Interviewer: The target is an EF-hand domain-containing protein from Chytridiomycetes: MTIDKAKLLSSYAVFDSHPNGMLSLAEIDKALIHIAPDVAKDKPAIMRAYKASDKHGRQGAKKADGFISKDEFEGFVENLVKYDKIYKMFQGMDKDGDKRVNFTEFEAGRKKLGLTDGNARADFDEIDKNGGGFILFDEFCAYLTQF

The starting nanobody, numbered sequentially like the target, is: QVQLVESGGGLVQAGGSLRLSCAASGRTFEIALTGWFRQAPGKEREIVGAIRSRDGRTYYADSVRGRVTISRDYAQNTVYLQMNSLKPEDTAVYYCAASNIGIFDVEDGDESFDYWGQGTQVTVSS

Here is the predicted structure of the unmutated complex.
Amino acid sequence: MTIDKAKLLSSYAVFDSHPNGMLSLAEIDKALIHIAPDVAKDKPAIMRAYKASDKHGRQGAKKADGFISKDEFEGFVENLVKYDKIYKMFQGMDKDGDKRVNFTEFEAGRKKLGLTDGNARADFDEIDKNGGGFILFDEFCAYLTQF
Amino acid sequence: QVQLVESGGGLVQAGGSLRLSCAASGRTFEIALTGWFRQAPGKEREIVGAIRSRDGRTYYADSVRGRVTISRDYAQNTVYLQMNSLKPEDTAVYYCAASNIGIFDVEDGDESFDYWGQGTQVTVSS
Repeated sequence: MTIDKAKLLSSYAVFDSHPNGMLSLAEIDKALIHIAPDVAKDKPAIMRAYKASDKHGRQGAKKADGFISKDEFEGFVENLVKYDKIYKMFQGMDKDGDKRVNFTEFEAGRKKLGLTDGNARADFDEIDKNGGGFILFDEFCAYLTQF
Repeated sequence: QVQLVESGGGLVQAGGSLRLSCAASGRTFEIALTGWFRQAPGKEREIVGAIRSRDGRTYYADSVRGRVTISRDYAQNTVYLQMNSLKPEDTAVYYCAASNIGIFDVEDGDESFDYWGQGTQVTVSS
């Protein structure tokens, strides 16, 4: 399911409901329930997009207290669309629903992903940087976006 | 953002070869995957193949496997589609597309790609 990026971009006023040019995570969650409810459920993707887009949070605000400025909004939407697509792929592999992907799930899920040439074990081990035997959502994102 | 411009289309005889180019500009560092698609008259747009920026891994649709090669000129931000042994059924508008994700869902096809070129016509005569 593809997110309508243009709809999200045009909906800034719904996000900034207390119009001060600064979006909290709570405002983001609330707005997404109305604009894109299937995205609103994807909390790990929202959080990653929020963290990736909150440049001001690194200068003086706690991570939990950071805000997305108006100037950062387009970047946030771009990140949200990207990470939501990845999260849906991740969920499709996570058959047990335990928020992580083991090698068996990864190997089976690669068949639906267009770049299946190469060694499944080597790819898995590259993603699983902790060596814990599972791929986490954030590891999958880092591998796929080359941030 | 990212702009893509295809070139190299034209008229070619069956059995011939043609190389298409896709020049990228703008925020090209965000491109993780570049794909080639085609749309024949009266048909749905279909993937031809793709190349991943990080390591050059490729994907080819079964309908063209063995006859096409996708390659990249890193220095010029250009991706090529080399097509050989062309057939009249290869006649289509060919599109370049890009994604900021290094894989795509095969079932979603063109929905996995966010940036698109205008297309270039390839006509293969018998």

All verdicts on binding here come from evaluating predicted complexes, so structures and outcomes alike are computed rather than measured. What happens with the binder substitutions I101V, G102R and D114E?

Designer: This CDR3 mutant is disfavored by the calculation. Val101 still rests against the target's Lys82, Lys85, Ile86 and Leu144, and Glu114 keeps the salt bridge to Lys85. Arg102 retains glycine's backbone hydrogen bond with Leu144 and adds bonds to target Tyr143. However, the binder's Arg27 and Arg54 lose their respective salt bridges to target Glu78 and Glu126. Accommodating arginine may disturb the other loops, though no substitution is isolated.

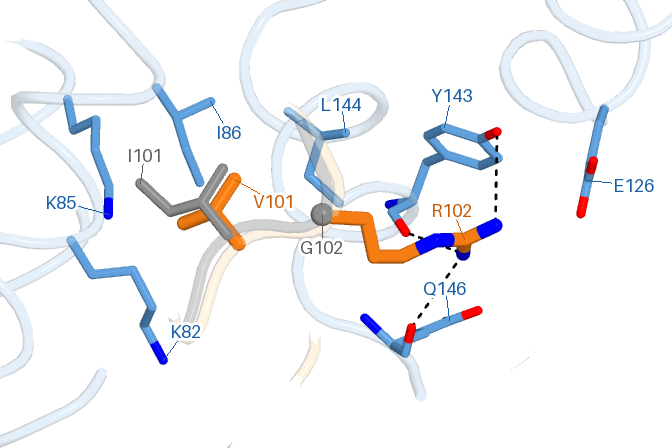
I101V and G102R near target Lys82, Tyr143 and Leu144, with old side chains gray, new ones orange and target residues blue. The close-ups each come from a single predicted structure, whose polar contacts are dashed; some don't hold up in repeat predictions, and the text doesn't count them.

Interviewer: What about R52M and R57F in CDR2?

Designer: Predicted affinity decreases sharply. In the template, still the starting design, Arg52 touches target Leu115 and hydrogen-bonds to Tyr143, while Arg57 bonds to the Leu115 backbone and pairs with target Asp123. The mutant has no reliable placement, plausibly because hydrophobic side chains cannot replace those polar interactions.

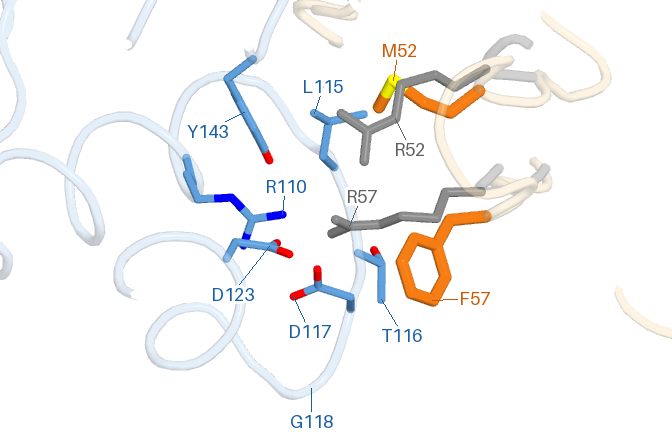
R57F and R52M with target Leu115, Asp123 and Tyr143.

Interviewer: How do A32L, F104L and V106A fare?

Designer: The calculation disfavors them. In CDR1, Leu32 reaches the target's Thr145 and Phe147, which alanine does not. CDR3 positions 104 and 106 keep their backbone bonds to target Gly114 and Lys112, but the phenylalanine's packing against Gly114 disappears, and binder Leu33 leaves target Leu115. These losses may outweigh the new contacts.

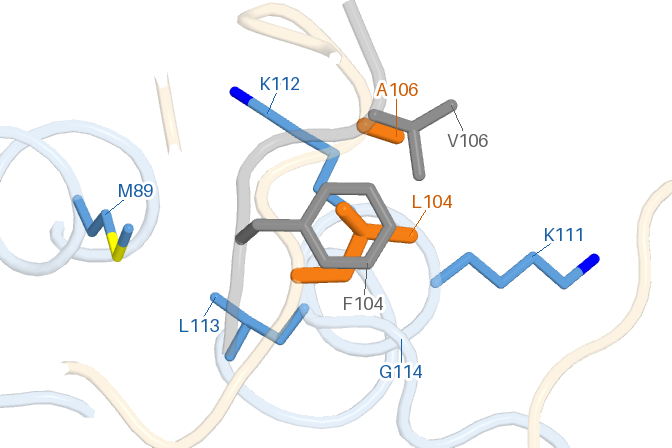
F104L and V106A beside target Lys112, Leu113 and Gly114.

Interviewer: And G102D alone?

Designer: Predicted affinity decreases. Asp102 keeps the backbone bond to target Leu144 and also presses against that residue, while binder Arg27 loses its salt bridge to target Glu78. A carboxylate beside a leucine probably pays for shedding water without finding a charged partner.

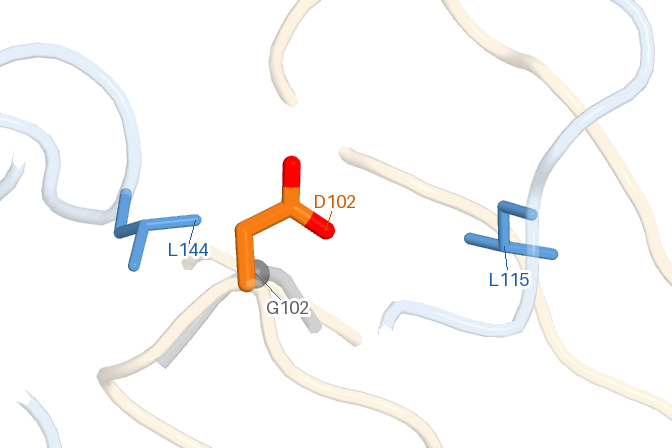
G102D with target Leu115 and Leu144.

Interviewer: What comes of R54K, R57G and F104S?

Designer: They are strongly disfavored by the calculation, and no dependable complex emerges. The template's Arg54 and Arg57 pair with target Glu126 and Asp123, and its Phe104 lies against target Gly114. Lysine keeps a charge, but glycine and serine remove a salt bridge and an aromatic surface, perhaps weakening two loops at once.

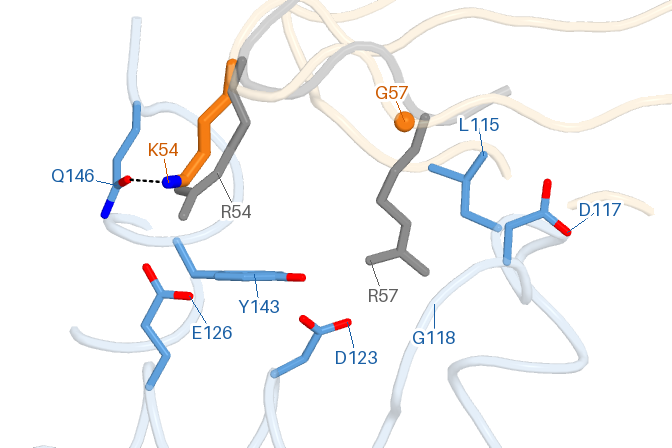
R54K and R57G near target Asp123, Glu126 and Tyr143.

Interviewer: What does L33V do in CDR1?

Designer: Predicted affinity increases, and this mutant becomes the template. Valine touches target Leu115, as leucine does. Elsewhere, binder Ile103 gains contact with target Phe140 and binder Phe104 with Leu115, although Arg52 loses its hydrogen bond to target Tyr143. The shorter side chain may let CDR3 settle closer to this hydrophobic patch.

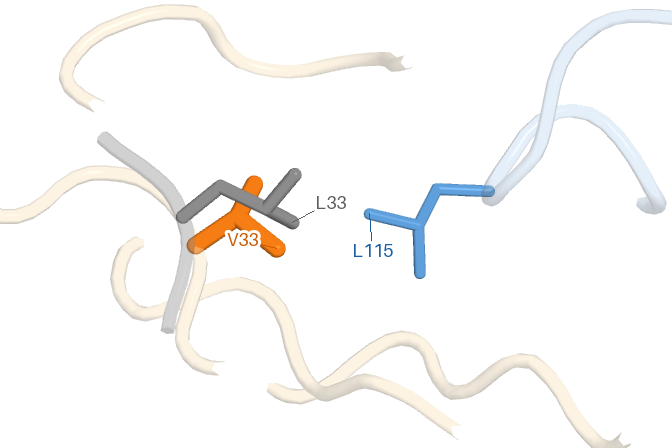
L33V beside target Leu115.

Interviewer: How about R52K?

Designer: The calculation strongly disfavors it. The template's Arg52 only grazes target Leu115 and Tyr143. Lysine packs against Leu115, but binder Val33 and Arg57 lose their hold on that residue, including Arg57's hydrogen bond. Keeping the charge is not enough, and arginine may help arrange its neighbors.

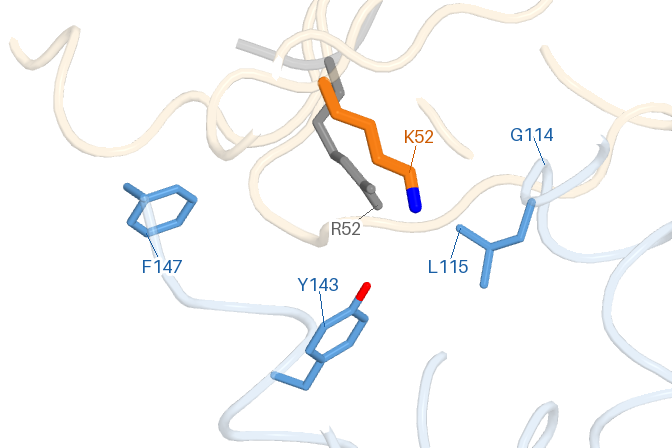
R52K with target Gly114, Leu115 and Tyr143.

Interviewer: And V33L together with R52P?

Designer: Here predicted affinity decreases. Neither new residue keeps a stable contact with the target, and binder Arg57 and Tyr59 also part from target Leu115. Gains elsewhere, including binder Ser53 against target Phe147, apparently fail to compensate. Proline may reshape CDR2, but its effect cannot be separated from the return to leucine.

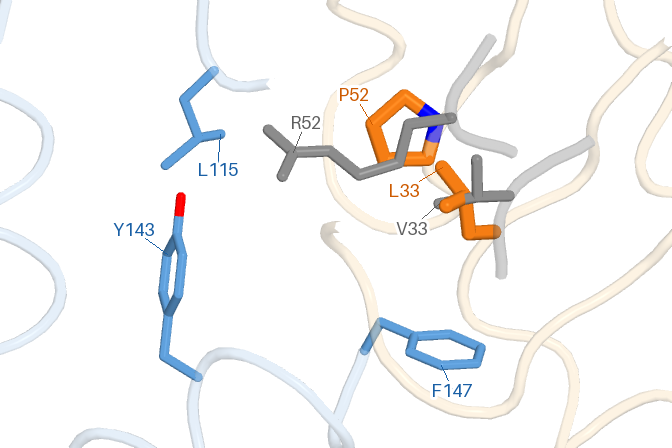
R52P and V33L near target Leu115, Tyr143 and Phe147.

Interviewer: What is the result of G102D, I103Y and F104W?

Designer: A large decrease in predicted affinity, with no trustworthy binding geometry. The template's Ile103 nestles among target Met89, Leu113, Phe140 and Leu144, and its Phe104 covers Gly114 and Leu115. Two larger aromatics may overfill that space, alongside an aspartate already disfavored alone.

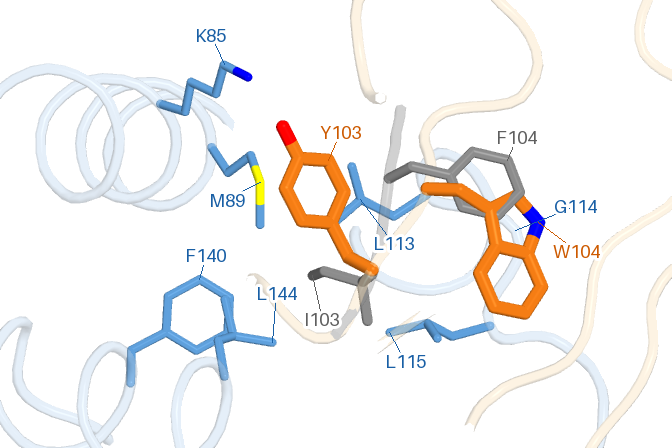
I103Y and F104W with target Met89, Leu115, Phe140 and Leu144.

Interviewer: How does the loop respond to I101W, G102Y and I103M?

Designer: This mutant is heavily disfavored by the calculation. Trp101 keeps target Lys82 and Ile86 but loses isoleucine's contacts with Lys85 and Leu144. Tyr102 reaches target Gln146, and Met103 trades target Met89 and Phe140 for Thr116 and Tyr143. Binder Asp114 also loses its salt bridge to Lys85, suggesting that the added bulk unseats CDR3 from that helix.

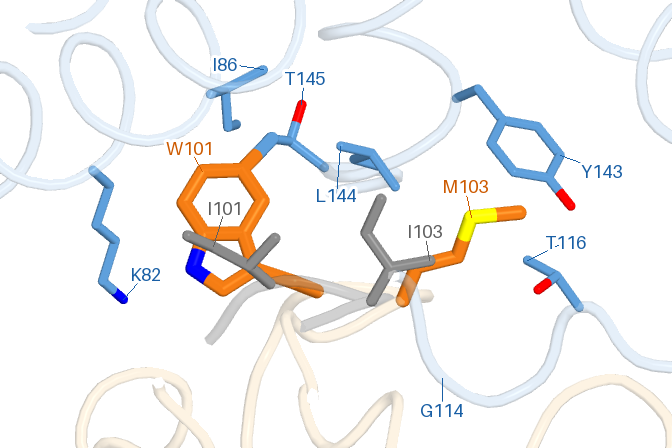
I103M and I101W near target Lys82, Ile86, Thr116 and Leu144.

Interviewer: What about I101W with G102F?

Designer: Predicted affinity decreases steeply, even with binder Ile103 retained. The placement is too uncertain to assign new contacts. Two large rings may not fit where isoleucine meets the target helix and glycine bonds to target Leu144.

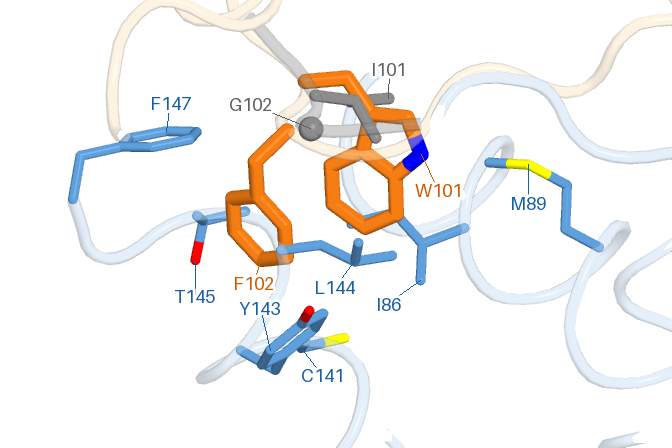
I101W and G102F laid onto the template's pose, with target Ile86, Met89 and Leu144.

Interviewer: And T58P, G102I and F104Y?

Designer: The calculation disfavors the combination, and the binder shifts. Position 58 in CDR2 remains peripheral, and Ile102 keeps the backbone bond to target Leu144. Tyr104, however, loses phenylalanine's packing and the backbone bond to target Gly114, while binder Arg57 loses its bond to target Leu115. A looser grip on this target loop could explain the result.

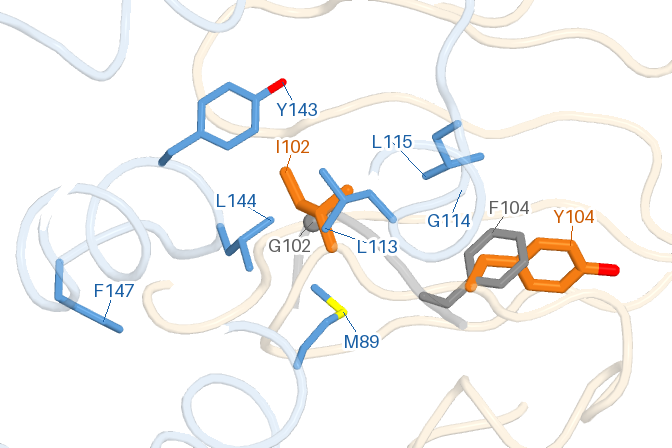
F104Y and G102I with target Gly114, Leu115 and Leu144.

Interviewer: What follows from D105S, E111T and S112A?

Designer: This CDR3 mutant is favored by the calculation and becomes the template. Glu111 only brushes target Lys85, whereas Thr111 packs against and hydrogen-bonds to target Thr2. Binder positions 105 and 112 stay marginal, and Tyr59 gains contact with target Gly114. The new contacts or the removal of two negative charges may help, but the substitutions share the credit.

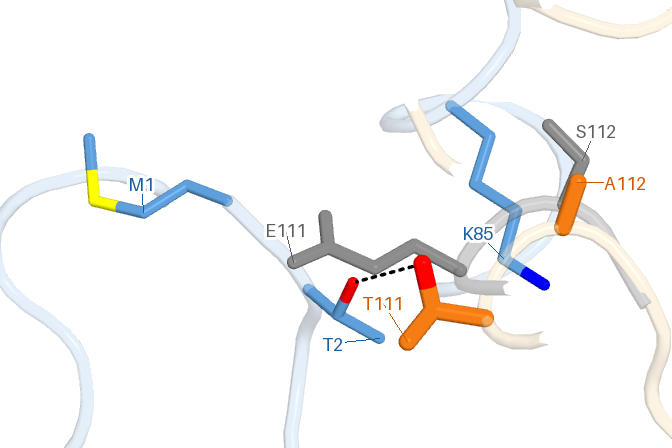
E111T and S112A near target Met1, Thr2 and Lys85.

Interviewer: How does Y59M fare in CDR2?

Designer: Predicted affinity decreases greatly. Tyrosine lies against target Gly114 and Leu115, while methionine finds no lasting contact. The binder moves, separating its Val33 from Leu115 and its Ile103 from target Phe140, and breaking Phe104's backbone bond to Gly114. The rigid ring seems to brace the interface in a way a flexible chain cannot.

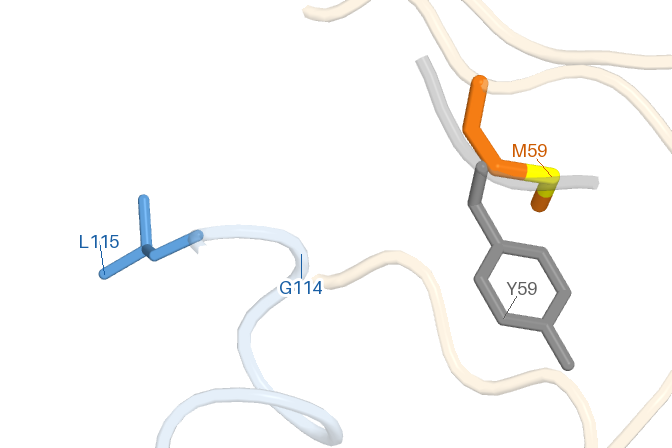
Y59M beside target Gly114 and Leu115.

Interviewer: What about A32L with I103A?

Designer: Predicted affinity increases, so both enter the template. Ala32 has no persistent contact, whereas leucine reaches target Thr145 and Phe147. Ala103 gives up isoleucine's packing against target Met89, Thr116, Phe140 and Leu144, and binder Arg54 loses target Tyr143. The contacts do not fully explain the gain. Leu32 may contribute, but it also appears in an earlier disfavored mutant.

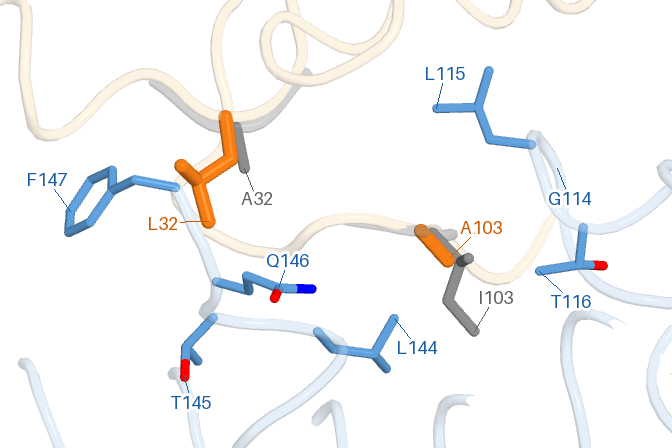
I103A and A32L with target Leu144, Thr145 and Phe147.

Interviewer: And I101W, G102V and S105I?

Designer: The calculation strongly disfavors them and yields no convincing arrangement. The template's Ser105 only skims the target, but its Ile101 and Gly102 both engage target Leu144. Crowding there is again plausible, although tryptophan is never tested alone.

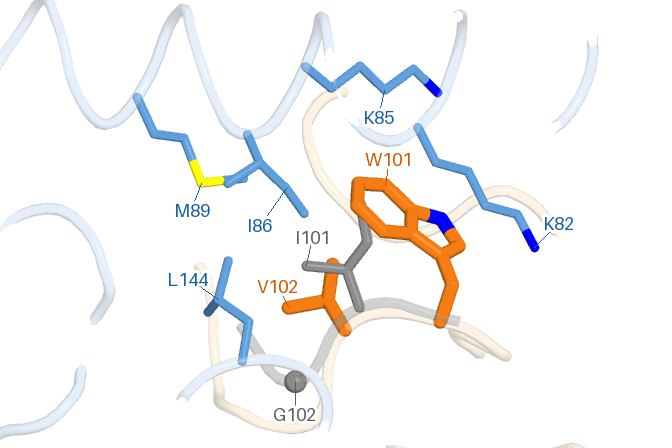
I101W and G102V near target Lys82, Lys85, Ile86 and Leu144.

Interviewer: What do R52Y and T111Y give?

Designer: Predicted affinity decreases markedly. Unlike the lightly touching arginine, Tyr52 hydrogen-bonds to the backbone of target Leu113 and Gly114 and packs against Leu115. Tyr111 keeps target Thr2 and bonds through its backbone to target Lys85. Yet binder Val33 and Arg57 lose Leu115, as with R52K, so the new contacts may displace more valuable ones.

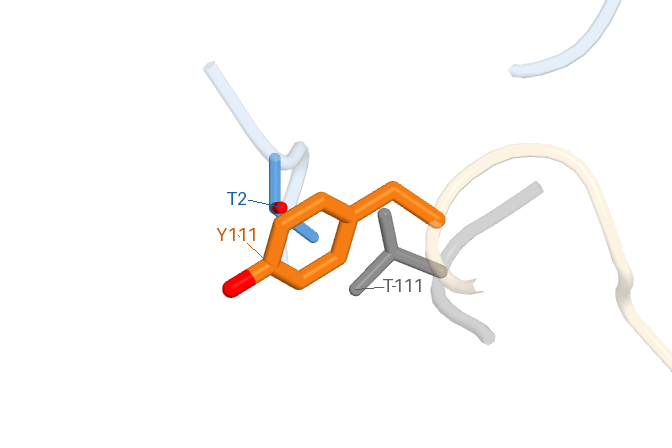
T111Y beside target Thr2.

Interviewer: Which design comes out best overall?

Designer: The one carrying A32L, L33V, I103A, D105S, E111T and S112A. Its predicted affinity is far above the start's, and its interface is modelled with confidence: QVQLVESGGGLVQAGGSLRLSCAASGRTFEILVTGWFRQAPGKEREIVGAIRSRDGRTYYADSVRGRVTISRDYAQNTVYLQMNSLKPEDTAVYYCAASNIGAFSVEDGDTAFDYWGQGTQVTVSS

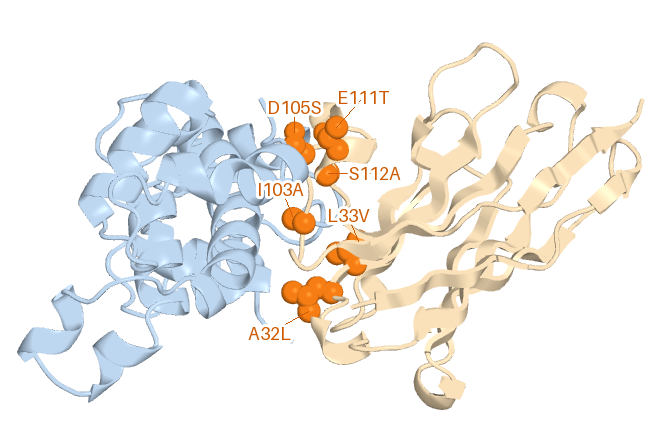
The whole final complex, with the target pale blue, the binder pale orange and side chains that differ from the start as orange spheres.

Interviewer: What does this target want from a binder?

Designer: The predictions favor surrounding the target's Gly114 and Leu115 with a compact valine at binder position 33 and aromatic rings at Tyr59 and Phe104. In CDR2, Arg54 and Arg57 supply positive charges for target Glu126 and Asp123. Arg52 is best kept despite its light contact, since every mutant replacing it is disfavored.

In CDR3, they favor branched, hydrophobic Ile101 against the target helix, acidic Asp114 opposite target Lys85, and backbone bonds from Gly102, Phe104 and Val106 to target Leu144, Gly114 and Lys112, respectively. Binder Leu32, at the target's C-terminus, is favored together with a small Ala103, as is Thr111 together with Ser105 and Ala112.

The predictions argue against adding a side chain at binder position 102, crowding positions 101 to 103 with large rings, or gaining new contacts at the expense of the existing hold on target Leu115.